Substitutions in a Minibinder Against HypC

The target is the archaeal hydrogenase assembly protein HypC.

Target sequence: MCLAVPGRIARIDKDLATVDYGREQRVARILEGDFRPGDYCVVQGGIVALKVRKDEAEESLRLYQQAIGE

Starting binder sequence: SAAIRHFGRMQARIYKNLSRKTRRTILRNLFLNPEEEFPMIKSLLESYIREAKENGEEEEDPEVTVEEAEEVLKLVIEVEEEILAQ

This is the structural model for those sequences.
Amino acid sequence: MCLAVPGRIARIDKDLATVDYGREQRVARILEGDFRPGDYCVVQGGIVALKVRKDEAEESLRLYQQAIGE
Amino acid sequence: SAAIRHFGRMQARIYKNLSRKTRRTILRNLFLNPEEEFPMIKSLLESYIREAKENGEEEEDPEVTVEEAEEVLKLVIEVEEEILAQ
């Protein structure tokens, strides 16, 4: 739903990653790149598209919350 | 704003690191999905580019350059036009 808000990969079965966003999980497909459980990632168009560091993920979430919470 | 700049930069960062085939797959999925946020991606990229040009872009070692963001926006527009032409 929220564009570019990162989630954390909970598990991977072949090319399907279950991505955890806290209150929900979504499945996304991996087309390229090296992703592992525990990685933070951005999903777009149903595809795992970018790996980000934990601190980057936290900043993205903070900025998103500020944008919708004021 | 900081949020628009952050997420606009992130849109360009996402695509610049992917193969062309994967970039097109993602963008087509977003455009063709009734719940997709395709107009938001385009708007965020446009805003990031506009702000970077107004501020001189020289914020110190930008993670994504204006040229990289413009290349991604061009691809977004090409995918949009390709689908609408069908």

All structures and effects on binding described here come from computational prediction, not from laboratory measurement.

The first design changes the binder's glutamate 37 to alanine, leucine 75 to valine and isoleucine 77 to glutamate. Only Glu37 reaches the target, grazing Met1 and Leu3. These substitutions probably make no difference to binding. Ala37 still brushes Leu3, and the others lie away from the interface. The starting sequence remains the current lead.

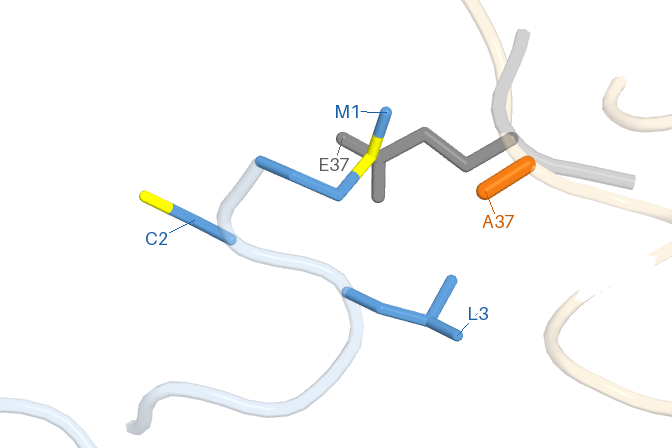
Glutamate 37 to alanine near target Met1, Cys2 and Leu3, with the old side chain gray, the new one orange and target residues blue. Here and below, any dashes link polar atoms that lie close in one sampled model; only those that persist from model to model count as bonds in the text.

The next design changes phenylalanine 7 to valine and glutamate 63 to tyrosine. Phe7, in the first helix, rests against target Ala4, Ser60, Leu63 and Tyr64, while Glu63 lies near the like-charged target Glu56. The pair is predicted to weaken the interaction. Tyr63 hydrogen-bonds to target Arg53 and Glu56, but Val7 reaches only Tyr64. Lost packing may contribute, although the two effects cannot be separated.

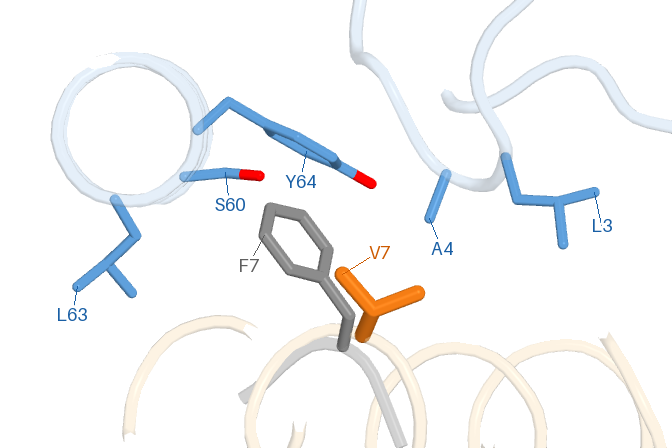
Phenylalanine 7 to valine, with target Leu3, Ala4, Ser60, Leu63 and Tyr64.

Histidine 6 to phenylalanine, leucine 18 to tyrosine and glutamate 70 to valine come next. His6 hydrogen-bonds to target Ser60 and touches Leu63, Leu18 lies against target Glu32 and Ala49, and Glu70 makes no contact. Here predicted binding falls sharply. Phe6 adds contact with target Glu59 but cannot form the hydrogen bond. Tyr18 gains one to the target's Val48 backbone, though its bulk may suit this loop poorly.

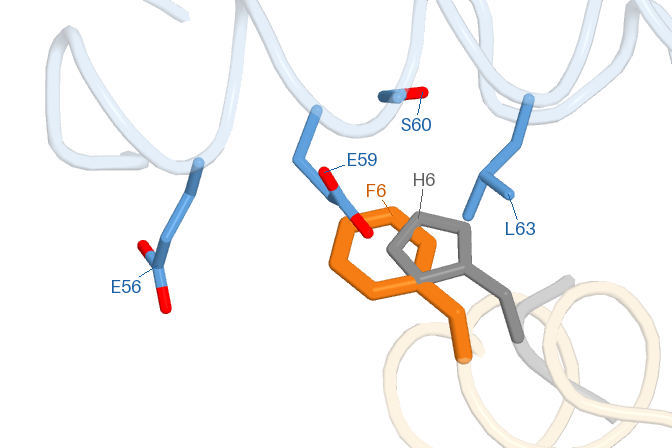
Histidine 6 to phenylalanine, with target Glu56, Glu59, Ser60 and Leu63.

Another design changes methionine 10 to glutamine, serine 19 to proline and threonine 22 to lysine. Met10 touches target Ala4, Ser19 and Thr22 both hydrogen-bond to target Glu32, and Thr22 also meets Leu31. Relative to the current lead, the modelled binder is much poorer. Gln10 bonds to target Ser60 and Lys22 forms a salt bridge with Glu32, but neighboring packing loosens. Proline has neither a backbone NH nor a hydroxyl, so losing Ser19's grip on Glu32 is one plausible cause.

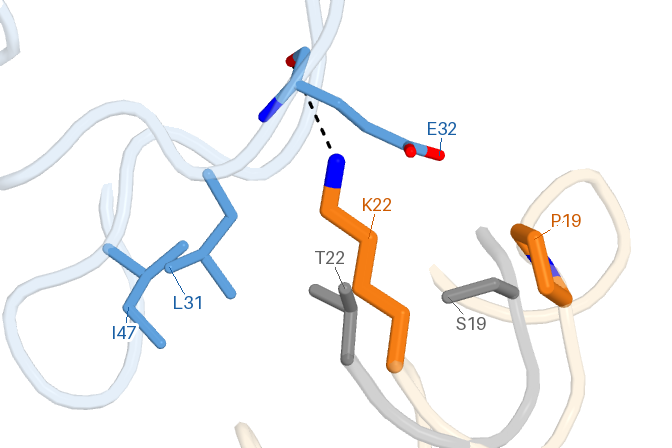
Threonine 22 to lysine and serine 19 to proline, with target Leu31, Glu32 and Ile47.

Alanine 2 to tryptophan is paired with phenylalanine 7 to arginine. Ala2 only skims target Leu63, whereas Phe7 lies between Ala4 and the target helix carrying Ser60. Binding is predicted to be essentially unchanged. Neither new residue holds a steady contact, and the binder's His6 loses Ser60. The contacts do not explain this tolerance, which cautions against treating Phe7 or the His6 hydrogen bond as indispensable.

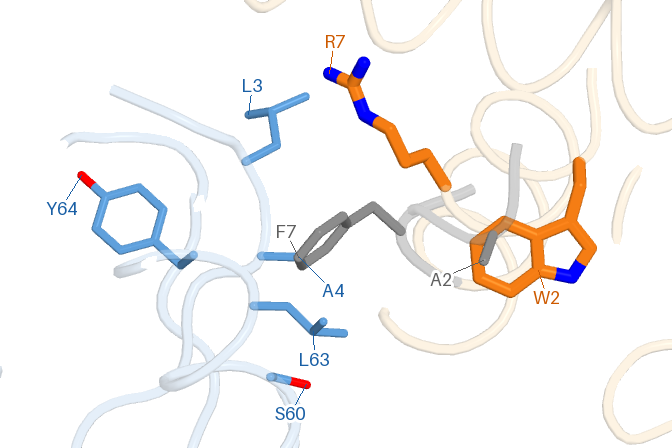
Phenylalanine 7 to arginine and alanine 2 to tryptophan, with target Leu3, Ala4, Ser60, Leu63 and Tyr64.

The following design changes leucine 18 to glutamine, isoleucine 41 to valine and valine 66 to isoleucine. Leu18 touches target Glu32 and Ala49, Ile41 touches target Leu3, and Val66 is off the interface. The set is predicted to preserve affinity. Val41 still reaches Leu3, and Gln18 hydrogen-bonds to the Ala49 backbone, perhaps offsetting its lost contact with Glu32.

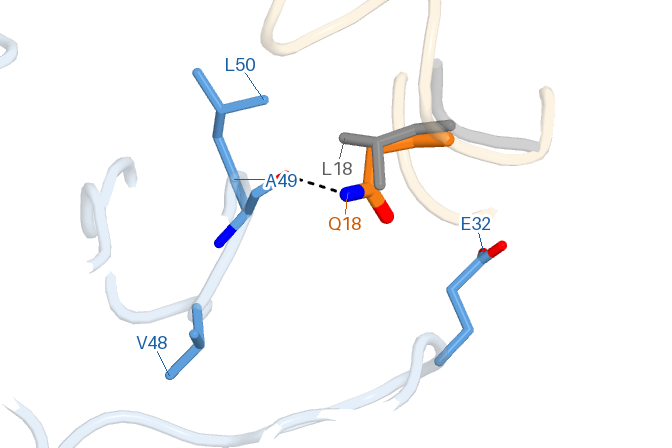
Leucine 18 to glutamine, with target Glu32, Val48, Ala49 and Leu50.

Phenylalanine 7 to tyrosine is combined with isoleucine 26 to glutamate. Phe7 sits by target Ala4 and Tyr64, and Ile26, in the second helix, covers target Gln44 and Ile47. The combination probably impairs binding. Tyr7 shifts toward target Leu3 and bonds to the Ser60 backbone. Glu26 trades Gln44 for Leu31, and the binder's Asn29 loses its bond to the target's Gly45 backbone. A carboxylate among nonpolar side chains is likely to be costly.

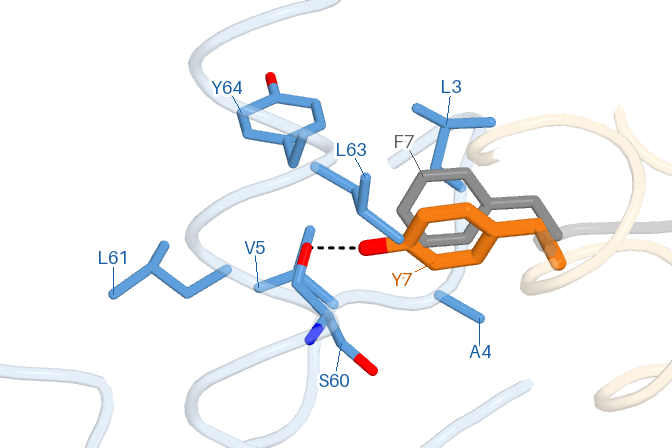
Phenylalanine 7 to tyrosine, with target residues including Leu3, Ala4, Ser60 and Tyr64.

Next are histidine 6 to leucine and threonine 22 to tyrosine, replacing residues that hydrogen-bond to target Ser60 and Glu32, respectively. The predicted interaction weakens. Both replacements keep their packing partners but lose the hydrogen bonds, and the binder's Thr25 slips off target Leu31. The large ring at position 22 may crowd a site suited to a small hydroxyl side chain.

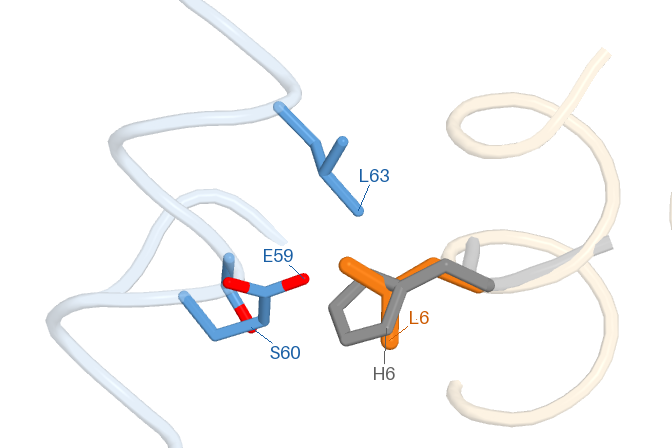
Histidine 6 to leucine, with target Glu59, Ser60 and Leu63.

Phenylalanine 7 to tyrosine returns, now with threonine 25 to glycine. Phe7 lies along target Ser60, Leu63 and Tyr64, and Thr25 touches target Leu31. Here computed binding holds steady. Tyr7 keeps most of the old packing and bonds to the Ser60 backbone, while Gly25 makes no contact. Tyrosine thus seems acceptable, pointing to Glu26 as the likelier liability in the earlier pairing.

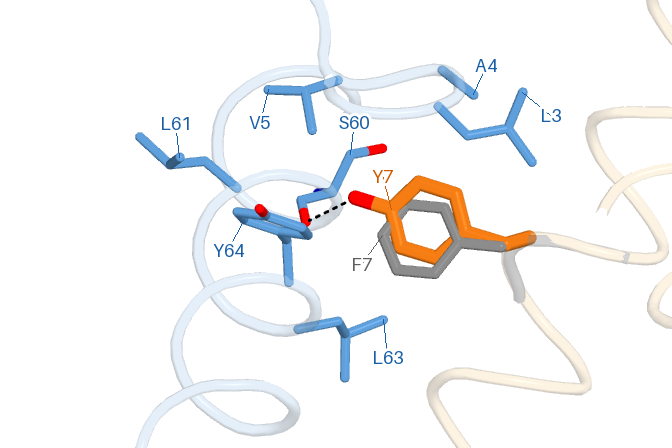
Phenylalanine 7 to tyrosine, with target residues including Ala4, Ser60, Leu63 and Tyr64.

A further design changes glutamine 11 to histidine and leucine 18 to alanine. Gln11 hydrogen-bonds to target Gln44, and Leu18 rests on target Glu32 and Ala49. Relative to the current lead, the predicted binder is about equivalent. His11 retains the hydrogen bond. Ala18 hardly reaches Glu32, but the binder's Ile14 now meets Ala49, suggesting that a neighbor can cover for a smaller residue.

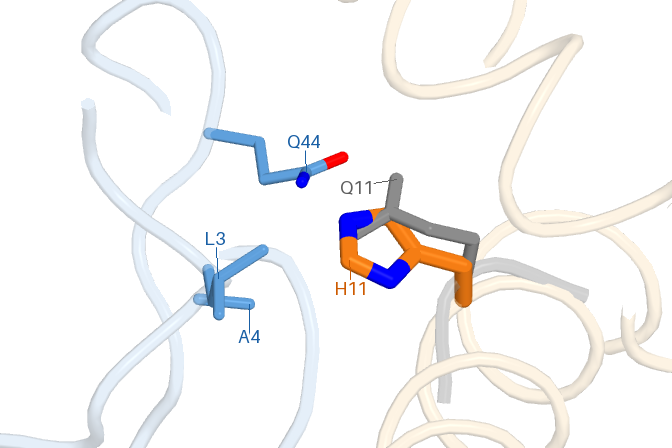
Glutamine 11 to histidine, with target Leu3, Ala4 and Gln44.

Histidine 6 to leucine is then joined by methionine 10 to tyrosine and asparagine 29 to histidine. The original residues contact target Ser60 and Leu63, Ala4, and the Gly45 backbone, respectively. The set is predicted to leave a far poorer binder. His29 preserves the bond to Gly45. Tyr10 leaves Ala4 and takes over the Ser60 hydrogen bond that Leu6 cannot make, while the binder's Phe7 loses Ser60 and Leu63. Like glutamine earlier, a polar group at position 10 may unsettle the first helix.

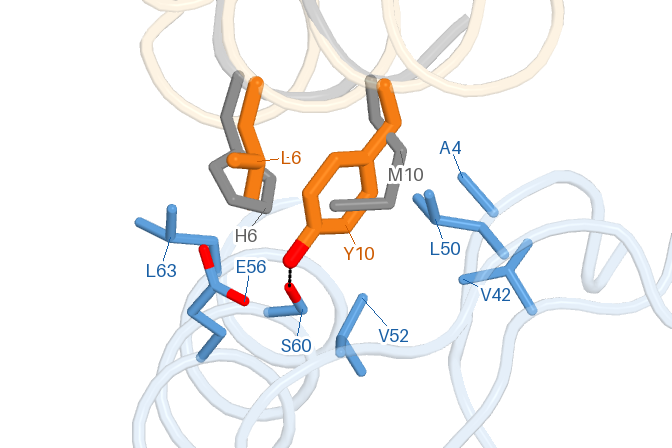
Methionine 10 to tyrosine and histidine 6 to leucine, with target residues including Ala4, Ser60 and Leu63.

The next pair is leucine 30 to threonine and isoleucine 41 to phenylalanine. Leu30 lies against target Gln44 and Gly45, and Ile41, in the third helix, against target Leu3. Together they are predicted to reduce affinity. Thr30 scarcely reaches its partners, and Phe41 keeps Leu3 while the binder's Met40 loses it. Either an underfilled site or an overfilled one could be responsible.

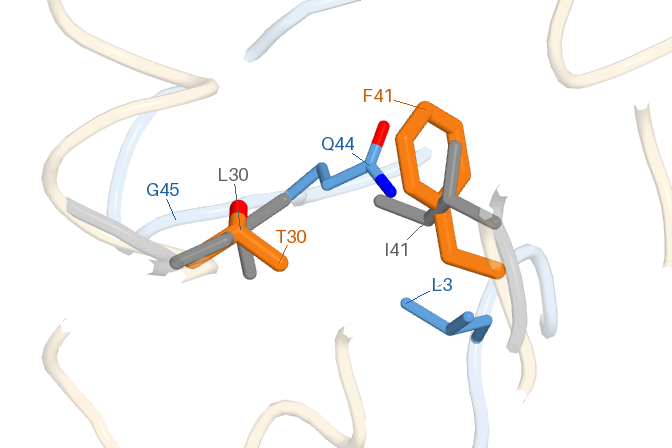
Isoleucine 41 to phenylalanine and leucine 30 to threonine, with target Leu3, Gln44 and Gly45.

Threonine 25 to isoleucine comes with proline 34 to glutamine. Thr25 touches target Leu31, while Pro34 sits in a loop with no lasting contact. These substitutions probably improve binding. Ile25 meets both Leu31 and Ile47, plausibly because it keeps threonine's branched shape while offering more nonpolar surface. Gln34 makes no steady contact, though an indirect contribution is possible. Both are carried forward as the current lead.

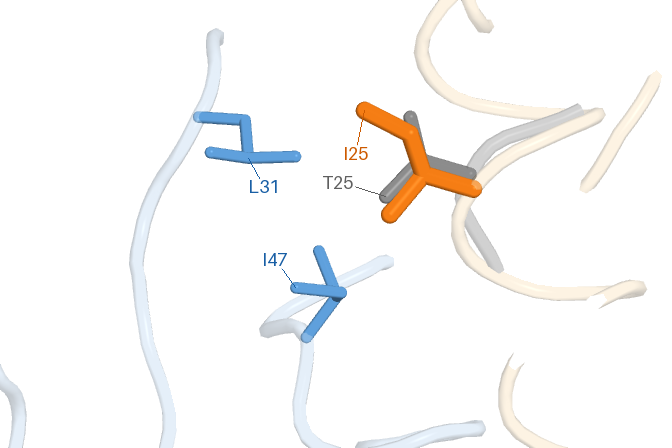
Threonine 25 to isoleucine, with target Leu31 and Ile47.

On this background come histidine 6 to phenylalanine, isoleucine 25 to leucine and glutamate 80 to methionine. His6 bonds to target Ser60, Ile25 rests on target Leu31 and Ile47, and Glu80 is off the interface. The modelled interaction weakens. Phe6 again lacks the hydrogen bond, Leu25 only grazes its partners, and the binder's Thr22 loses Leu31. Leucine branches farther from the backbone than isoleucine and may fit less closely.

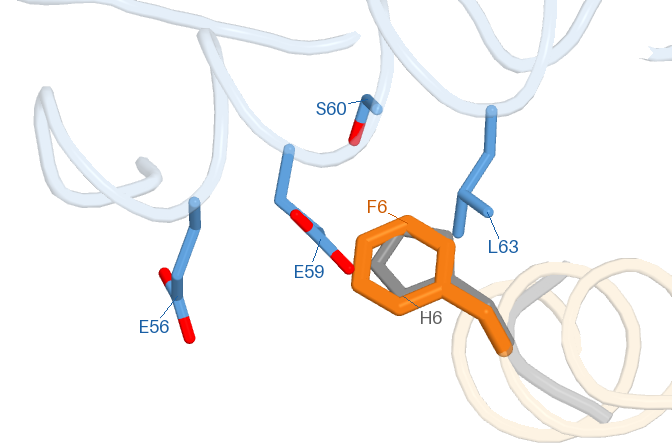
Histidine 6 to phenylalanine, with target Glu56, Glu59, Ser60 and Leu63.

Another design changes arginine 20 to glutamate, arginine 23 to glutamine and proline 39 to phenylalanine. None of these residues has a steady target contact. Here predicted binding rises. The replacements make no contact either, so the interface offers no explanation, though reduced positive charge or a steadier third helix might matter. All three join the current lead.

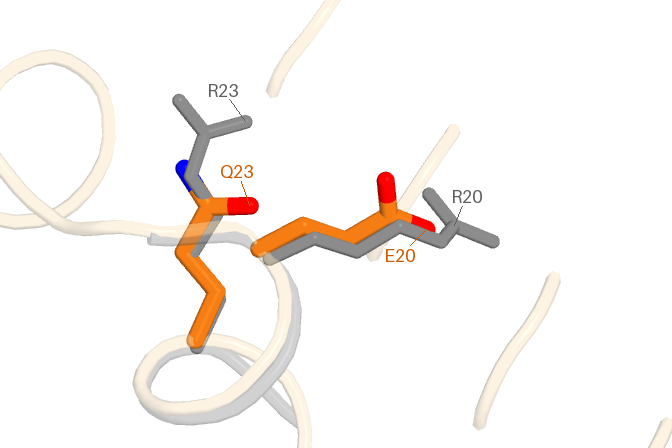
Arginine 20 to glutamate and arginine 23 to glutamine, with no target residue close enough to draw.

Tyrosine 15 to leucine, isoleucine 25 to leucine and glutamine 34 to proline follow. In the current lead, Tyr15 hydrogen-bonds to target Gln44, Ile25 touches target Leu31, and Gln34 brushes target Gly45. The predicted binder is much poorer. Leu15 and Pro34 make no steady contact, Leu25 again sits loosely, and the binder's Thr22 loses Leu31. The missing tyrosine hydroxyl probably compounds the looser packing.

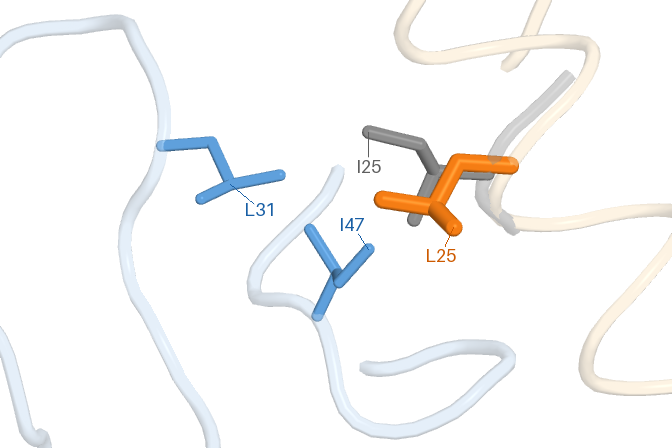
Isoleucine 25 to leucine, with target Leu31 and Ile47.

Leucine 32 to glutamate, glutamate 36 to proline and glutamate 68 to aspartate alter binder residues with no steady target contact. Binding is predicted to remain about the same. The new side chains also stay clear of the target, and the current lead is retained.

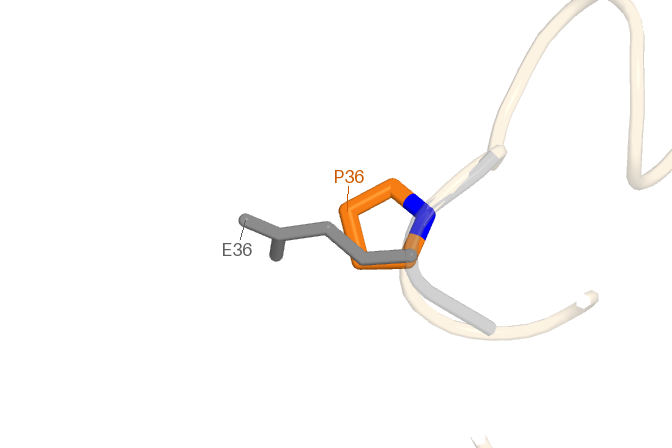
Glutamate 36 to proline, with no target residue close enough to draw.

The best design therefore carries Glu20, Gln23, Ile25, Gln34 and Phe39. It is predicted to bind far better than the starting sequence, with a confidently modelled interface.

Final binder sequence: SAAIRHFGRMQARIYKNLSEKTQRIILRNLFLNQEEEFFMIKSLLESYIREAKENGEEEEDPEVTVEEAEEVLKLVIEVEEEILAQ

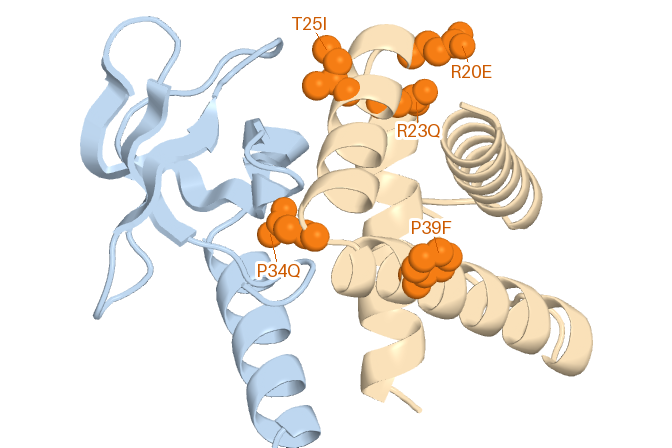
The final complex, with the target pale blue, the binder pale orange and side chains that differ from the start as orange spheres.

Because substitutions were made in groups, lessons about single positions remain inferences. The predictions favor nonpolar binder residues at several sites: Ile25 and Ile26 against target Leu31 and Ile47, Met10 against Ala4, Leu30 against Gly45, and Met40 with isoleucine or valine at 41 against Leu3. The binder's Arg13 and Ile14 also cover target Leu50, with Arg13 forming a salt bridge to Glu56.

Around this packing, the predictions favor hydrogen-bonding partners: binder Ser19 and Thr22 for target Glu32, Tyr15 and glutamine or histidine at 11 for Gln44, Asn29 for the Gly45 backbone, and, less certainly, His6 for Ser60. Position 7 tolerates tyrosine or arginine, and position 18 glutamine or alanine. Choices to avoid, each seen only alongside other changes, are nonpolar residues at 6 or 15, valine at 7, polar groups at 10, proline at 19, large side chains at 18, 22 or 41, leucine at 25, a negative charge at 26 and a short side chain at 30.